Biochemist: Our target is a putative Sm-like protein, a member of a family known for forming ring-shaped assemblies that bind RNA. The binder is a minibinder of 87 residues. Here are the two starting sequences.
Target: MELRPLDALNEARNKRVLLELKNGKQYIGKLKSFDIHINTVLEDAEEHVDGELKRKIGTTFIRGDTIILISIE
Starting binder: SEDEEFADALLEGFRRILEEGDGEDYDDAYTYFLILLTGGPRILIFIFRDPDEDDEELLEAFLRRVLPDPERREEIIRIFREARERS

Biochemist: What does the site on the target look like?

Structural biologist: It joins the target's first helix, around Pro5, Leu6, Ala8 and Leu9, to the edge strand from Ile68 to Ile72. Much of it is greasy, but there are charges at its rim: Arg4, Glu20, Lys22, Asp65 and Glu73. In the starting model, the binder's second strand runs alongside that edge strand and pairs with it backbone to backbone, while its first strand faces the target's helix. None of this has been measured: the structures and the binding effects are both computed, and only experiments could confirm them.

Biochemist: The starting design is the current lead, then. Trial 1 is Leu58Ala, on the binder's second helix. What happens?

Structural biologist: Predicted binding is reduced, so the lead stays as it is. Leu58 rests against the target's Lys22 and Ile68; Ala58 still meets Lys22 but loses Ile68. The likely reason is size, since alanine offers much less greasy surface.

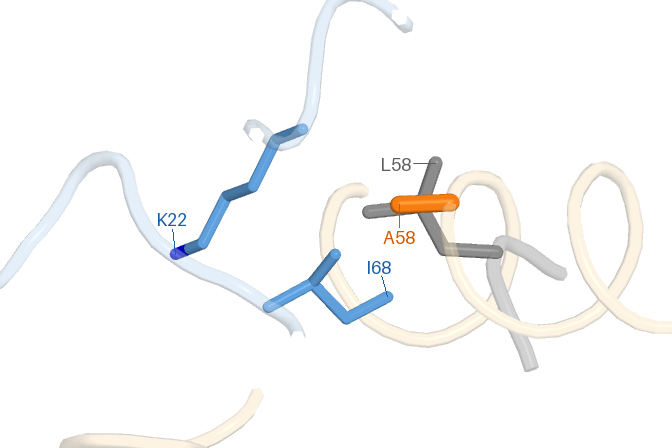
Leu58Ala in trial 1, with the old binder side chain in gray, the new one in orange and the target's Lys22 and Ile68 in blue. These views use one predicted model apiece and draw its polar contacts as dashes; the text goes by what most predictions agree on, which may be fewer bonds.

Biochemist: Trial 2 is Leu44Val, in the middle of the binder's second strand. Both side chains are greasy, and valine is a little smaller.

Structural biologist: This replacement is predicted to weaken binding greatly, and it is dropped. Leu44 covers the target's Leu69 and Ser71, whereas Val44 keeps only Leu69. Elsewhere, binder Asp27 loses a hydrogen bond to His37 and Phe48 loses Ile68, while Tyr32 gains contact with His37. The shorter side chain may simply fill the space less well, though that is a modest change for so large a drop.

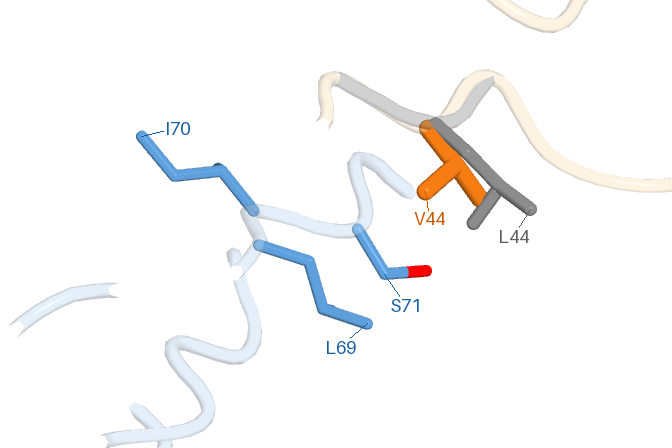
Leu44Val in trial 2, shown with the target's Leu69, Ile70 and Ser71.

Biochemist: Trial 3 makes two replacements in the binder's first strand, Tyr32Trp and Leu37Val.

Structural biologist: Predicted affinity increases, and both are carried forward into a new current lead. Tyr32 makes a hydrogen bond to the target's His37; Trp32 instead lies against His37 and Ile38. Residue 37 has no steady contact with the target before or after. Binder Arg49 gains a hydrogen bond to the backbone of His37, though Tyr26, Asp27 and Tyr30 each give up a contact nearby. Tryptophan's larger aromatic surface may help, but the pair was tried together, so the credit can't be divided.

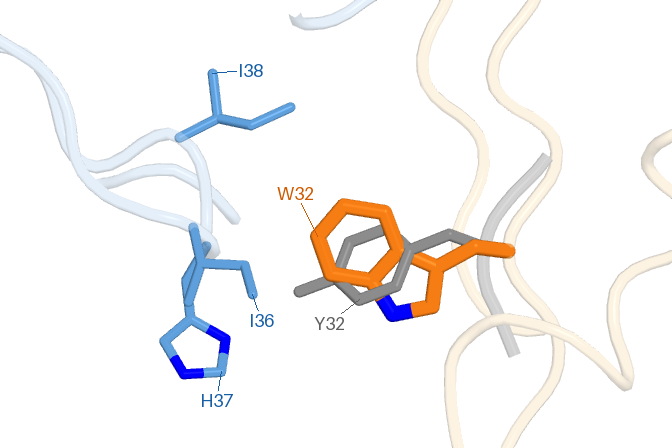
Tyr32Trp in trial 3, shown with the target's Ile36, His37 and Ile38.

Biochemist: Trial 4 is Leu34Val, also in the first strand.

Structural biologist: Predicted binding is improved again, and Val34 joins the current lead. Leu34 touches the target's Pro5, and so does Val34. The difference lies in the neighbouring loop, where binder Asp22 now reaches Pro5 and Glu24 reaches Leu6, even though Glu24 also comes near the like-charged Asp7. A slightly smaller side chain may let that loop sit closer.

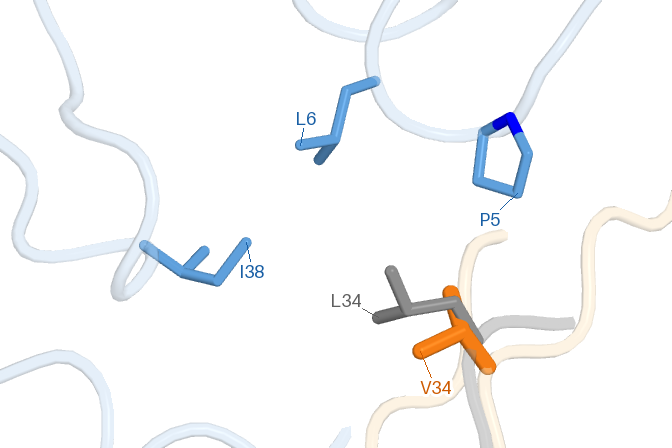
Leu34Val in trial 4, shown with the target's Pro5, Leu6 and Ile38.

Biochemist: Trial 5 pairs Phe33Thr in the first strand with Ile45Thr in the second. Each swaps a greasy side chain for a small polar one.

Structural biologist: Predicted affinity decreases sharply, and neither is kept. Ile45 sits on the target's Pro5 and Leu9 and pairs through its backbone with Ile70, while Phe33 has no steady contact with the target. With both threonines in place, the model can't position the binder reliably, so there are no new contacts to read. Losing greasy surface is a plausible cause, but the two replacements aren't separated.

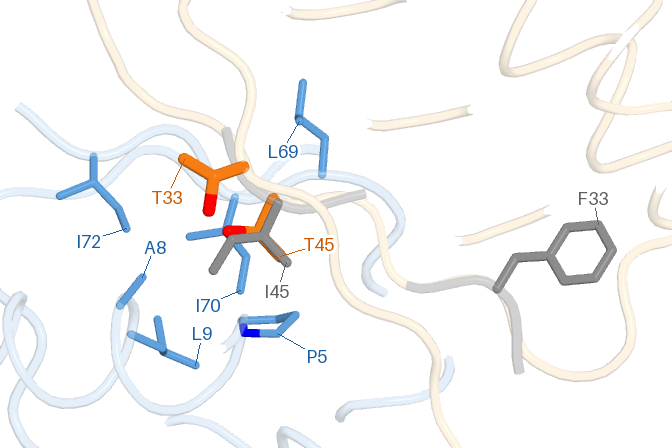
Ile45Thr and Phe33Thr in trial 5, with the variant laid onto the earlier design's pose and the target's Pro5, Ala8, Leu9, Leu69, Ile70 and Ile72 drawn.

Biochemist: Trial 6 returns to Leu44Val, this time on the current lead, with Trp32, Val34 and Val37 in place. Does the new background matter?

Structural biologist: Not for the verdict: predicted binding is again strongly reduced, and Leu44 stays. What differs is that Val44 now keeps both of leucine's partners, the target's Leu69 and Ser71. The listed contacts therefore don't explain the drop. Valine's smaller size remains a possible reason, through a looser fit.

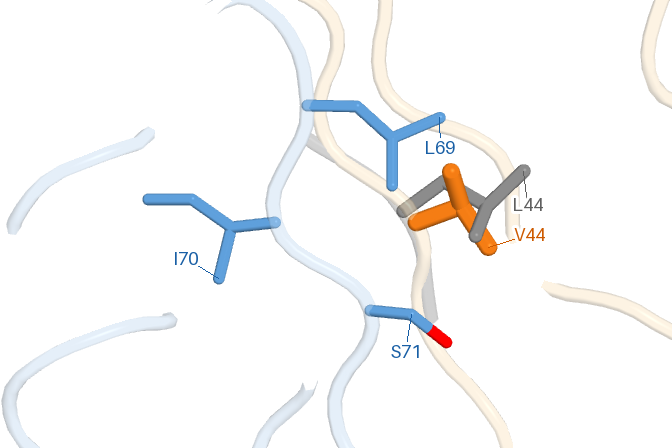
Leu44Val in trial 6, shown with the target's Leu69, Ile70 and Ser71.

Biochemist: Trial 7 is Leu58Met, on the second helix. Methionine is greasy too, but longer and more flexible.

Structural biologist: It is predicted to weaken binding, so the current lead is unchanged. Leu58 touches the target's Lys22 and Ile68; Met58 loses Lys22 and only grazes Ile68. A floppier side chain may be harder to hold in place here.

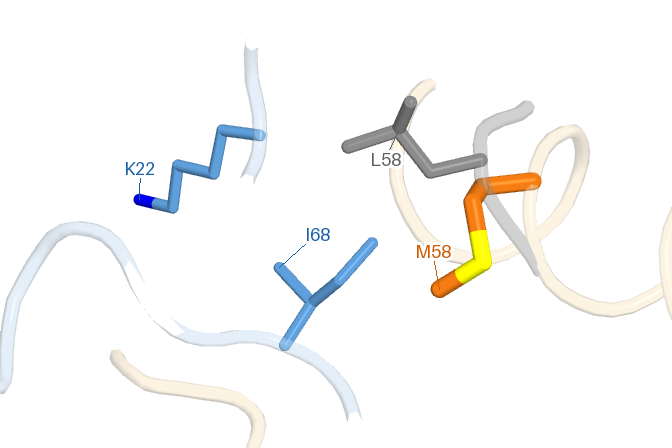
Leu58Met in trial 7, shown with the target's Lys22 and Ile68.

Biochemist: Trial 8 combines Tyr26Asn, in the loop before the first strand, with Leu36Pro, within that strand.

Structural biologist: Predicted binding falls a long way, and both are rejected. Tyr26 covers the target's Leu6, but Asn26 has no steady contact. Leu36 spans Leu3, Pro5 and Ala8, while Pro36 keeps only faint touches on Leu3 and Ala8. The loop's contacts through Asp22 and Glu24 go as well. Proline fits poorly within a strand, and asparagine is a polar stand-in for an aromatic ring; either could contribute, and the trial can't say how much.

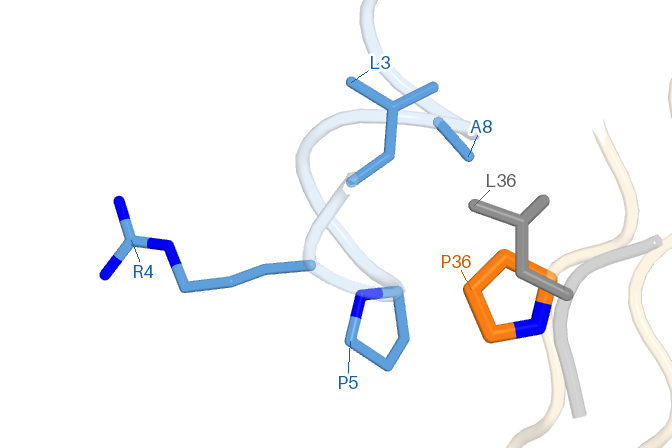
Leu36Pro in trial 8, shown with the target's Leu3, Arg4, Pro5 and Ala8.

Biochemist: Trial 9 takes the first-strand valine down another size, Val34Ala, and adds Ile77Met on the binder's third helix.

Structural biologist: The pair is predicted to weaken binding greatly, and the lead keeps Val34 and Ile77. Ala34 still meets the target's Pro5, but Asp22 loses Pro5 and Glu24 moves away from Leu6 and Asp7. Residue 77 has no steady target contact in either form. The smaller alanine may support the loop less well, though this trial alone can't clear the methionine.

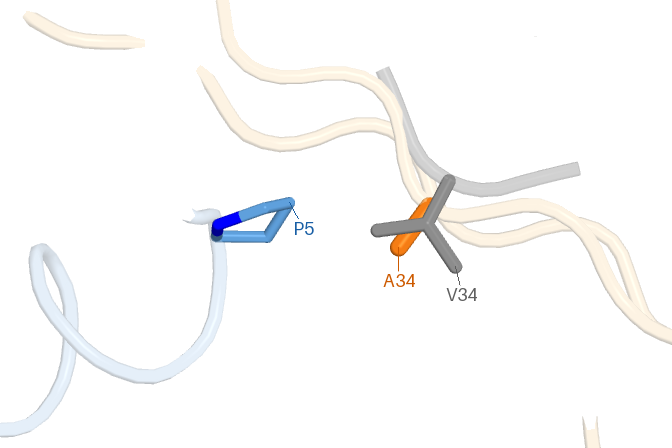
Val34Ala in trial 9, shown with the target's Pro5.

Biochemist: Trial 10 is Val34Ala by itself, which should help to separate the two.

Structural biologist: Predicted affinity again drops sharply, so alanine alone is enough to do the damage. The replacement is not kept. Pro5 is still covered, and binder Tyr30 gains His37, yet Asp22 loses Pro5 and Glu24 loses Arg4 and Leu6. That fits the idea that alanine is too small here to keep the loop against the target.

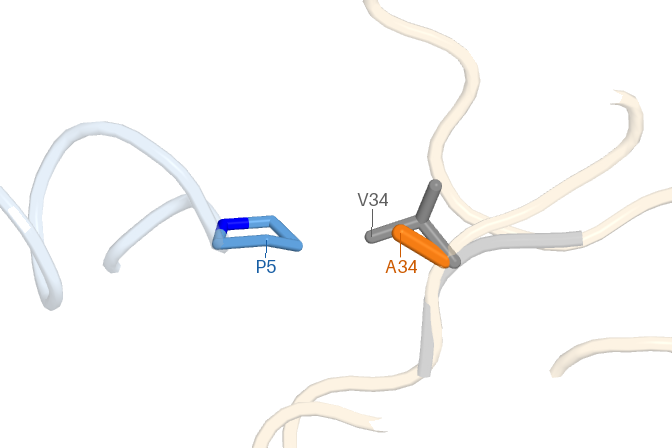
Val34Ala in trial 10, shown with the target's Pro5.

Biochemist: Trial 11 joins Gly23Trp, in that same loop, to Arg65His on the second helix.

Structural biologist: Predicted binding is far lower, and the current lead stands. The backbone of Gly23 makes a hydrogen bond to the target's Arg4. Trp23 gives that up and covers Pro5 and Leu6 instead, while Glu24 loses its contacts with Arg4 and Leu6. On the helix, Arg65 has a salt bridge with Glu20, and His65 has no steady contact. A bulky ring may crowd the loop, and the lost charge pair may also count, but the trial doesn't separate them.

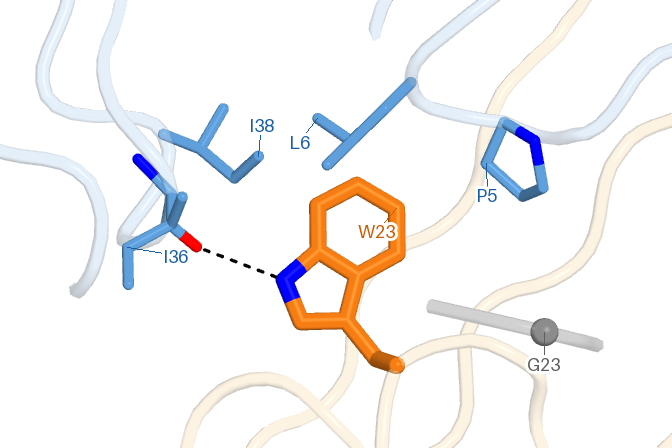
Gly23Trp in trial 11, with the old binder laid onto the new pose and the target's Pro5, Leu6, Ile36 and Ile38 drawn.

Biochemist: Trial 12 places Leu44Asn in the second strand and Asp55Glu on the second helix. One changes greasy to polar; the other keeps its negative charge.

Structural biologist: Together they are predicted to weaken binding severely, and neither is carried forward. Leu44 lies on the target's Leu69 and Ser71, and Asp55 has only a slight contact with Lys22. The variant can't be placed with confidence, so its contacts are unknown. A polar side chain against greasy Leu69 is a reasonable suspect, but not an isolated one.

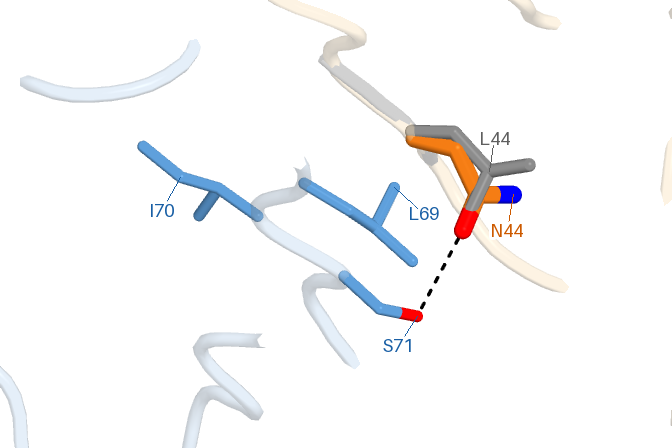
Leu44Asn in trial 12, shown with the target's Leu69, Ile70 and Ser71.

Biochemist: Trial 13 repeats Leu58Ala, now on the current lead.

Structural biologist: Predicted binding is reduced, as it was on the starting design, and Leu58 remains. This time Ala58 loses the target's Lys22 and has only a slight touch on Ile68, and binder Leu36 loses Ala8. The simplest reading is still that alanine is too small to cover both partners.

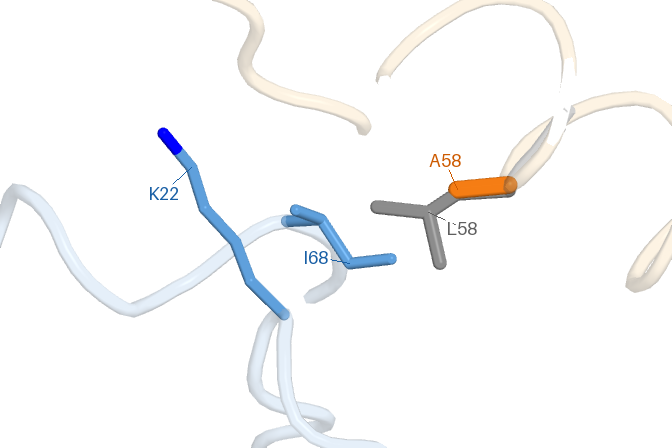
Leu58Ala in trial 13, shown with the target's Lys22 and Ile68.

Biochemist: Trial 14 sets Leu36Pro beside Ile47Val, one in each of the binder's strands.

Structural biologist: Predicted affinity decreases greatly, and the lead doesn't change. Pro36 loses all of leucine's steady contacts, with Leu3, Pro5 and Ala8. Val47 keeps the target's Ile38 and the backbone pairing with Ile68 but loses Ile70. The loop contacts of Asp22 and Glu24 vanish too. Proline's poor fit in a strand may matter most, though the valine's share is unknown.

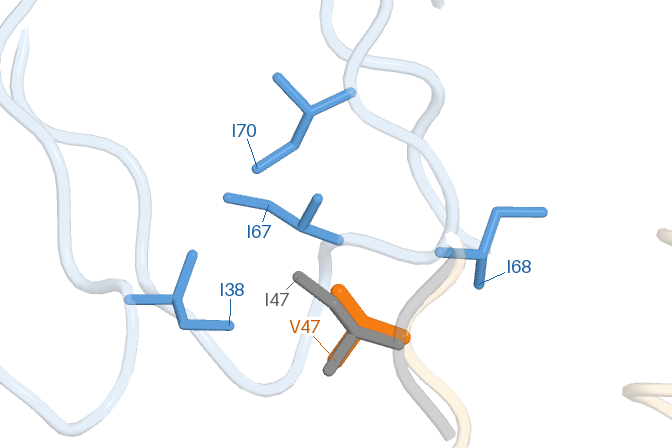
Ile47Val in trial 14, shown with the target's Ile38, Ile67, Ile68 and Ile70.

Biochemist: Trial 15 is Tyr26Glu alone, trading an aromatic ring for a negative charge in the loop.

Structural biologist: Predicted binding is strongly reduced, and Tyr26 is retained. The tyrosine covers the target's Leu6, while Glu26 has no steady contact. Asp22 also loses Pro5, and Glu24 loses Arg4 and Leu6; Leu36 gaining Arg4 doesn't make up for it. A charged side chain is a poor match for greasy Leu6.

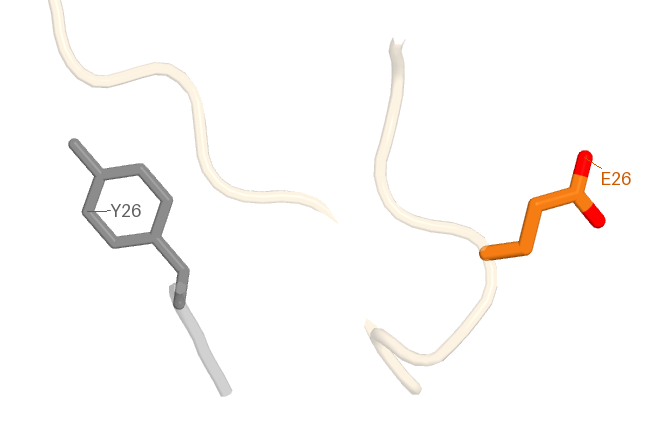
Tyr26Glu in trial 15, with the old binder laid onto the new pose; no target residue is close enough to be drawn.

Biochemist: Trial 16 is Arg42Phe, in the loop leading into the second strand.

Structural biologist: It is predicted to weaken binding, so arginine stays. Arg42 both touches the target's Glu73 and forms a salt bridge with it. Phe42 keeps the touch but, having no charge, can't form the salt bridge, which is the probable cost.

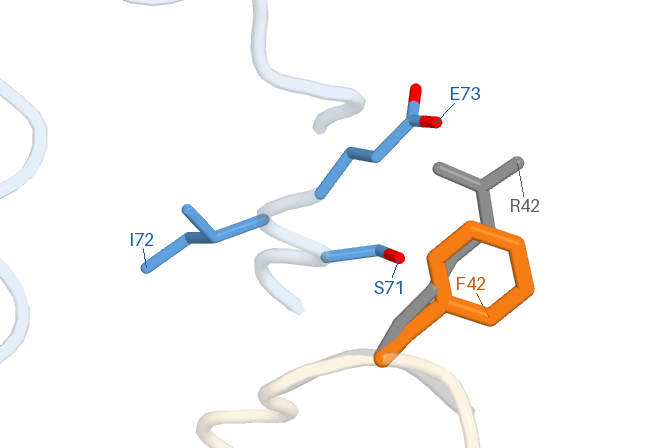
Arg42Phe in trial 16, shown with the target's Ser71, Ile72 and Glu73.

Biochemist: Trial 17 combines Leu36Phe in the first strand with Arg42Lys in the loop. Both keep the general character of the side chain.

Structural biologist: Even so, predicted binding drops heavily, and neither is adopted. Phe36 keeps Leu3, Pro5 and Ala8 and adds Arg4, so its own contacts don't explain the result. Lys42 is still positive, yet it loses the target's Glu73 and only skims Ser71 and Ile72; Asp22 loses Pro5 as well. The lost charge pairing may be part of it, but the two replacements can't be told apart.

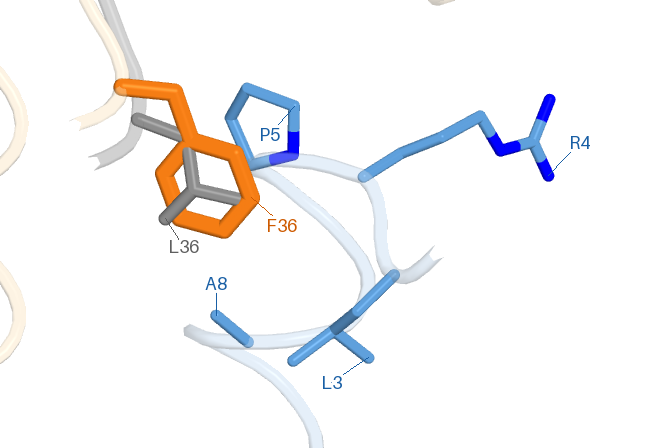
Leu36Phe in trial 17, shown with the target's Leu3, Arg4, Pro5 and Ala8.

Biochemist: So which design stands at the end?

Structural biologist: The lead from trial 4, which carries Tyr32Trp, Leu37Val and Leu34Val. Its predicted binding is far better than that of the starting design.
Final binder: SEDEEFADALLEGFRRILEEGDGEDYDDAYTWFVILVTGGPRILIFIFRDPDEDDEELLEAFLRRVLPDPERREEIIRIFREARERS

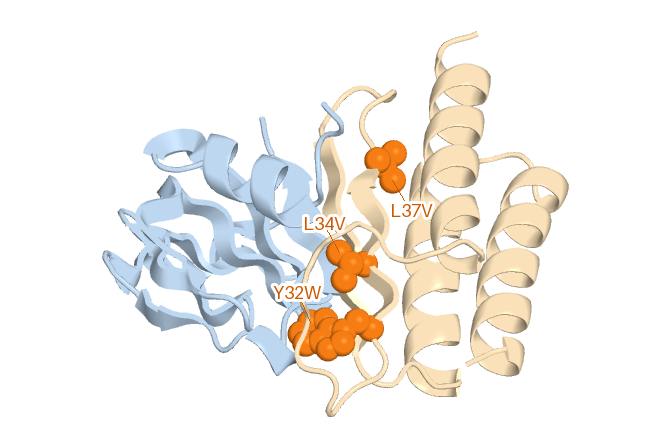
The whole final complex, with the target in pale blue, the binder in pale orange and the side chains that differ from the start as orange spheres.

Biochemist: What does this target want from a binder?

Structural biologist: The predictions favor a greasy, closely fitted centre with matched charges at the rim. Leucine at 44, against the target's Leu69 and Ser71, is the clearest case: valine alone costs a great deal on two backgrounds. Leucine at 58 is also preferred, since neither alanine nor methionine holds both Lys22 and Ile68. At 34, against Pro5, size matters in both directions: valine is predicted to beat leucine, and alanine is much worse.

Biochemist: And the loop and the rim?

Structural biologist: Keep an aromatic ring at 26, over Leu6, and avoid a negative charge there. Keep arginine at 42 to pair with Glu73. Arg65 pairs with Glu20 and the backbone of Gly23 bonds to Arg4, but those two were only changed together, so their separate worth is open.

Biochemist: Which lessons deserve the most caution?

Structural biologist: Those from paired replacements. Leu36 looks important against Leu3, Pro5 and Ala8, and both pairs with proline there did badly, but it was never changed alone. Ile45 and Ile47 supply greasy contacts and backbone pairing to the edge strand, so polar or smaller side chains look risky, again without a clean test. Trp32 arrived in an improved pair, yet the final model shows no steady contact from it, so its benefit is unexplained. Overall, the predictions favor keeping the greasy strand contacts, the loop over Pro5 and Leu6, and the charge pairs, and treating even small changes of size in the centre with care.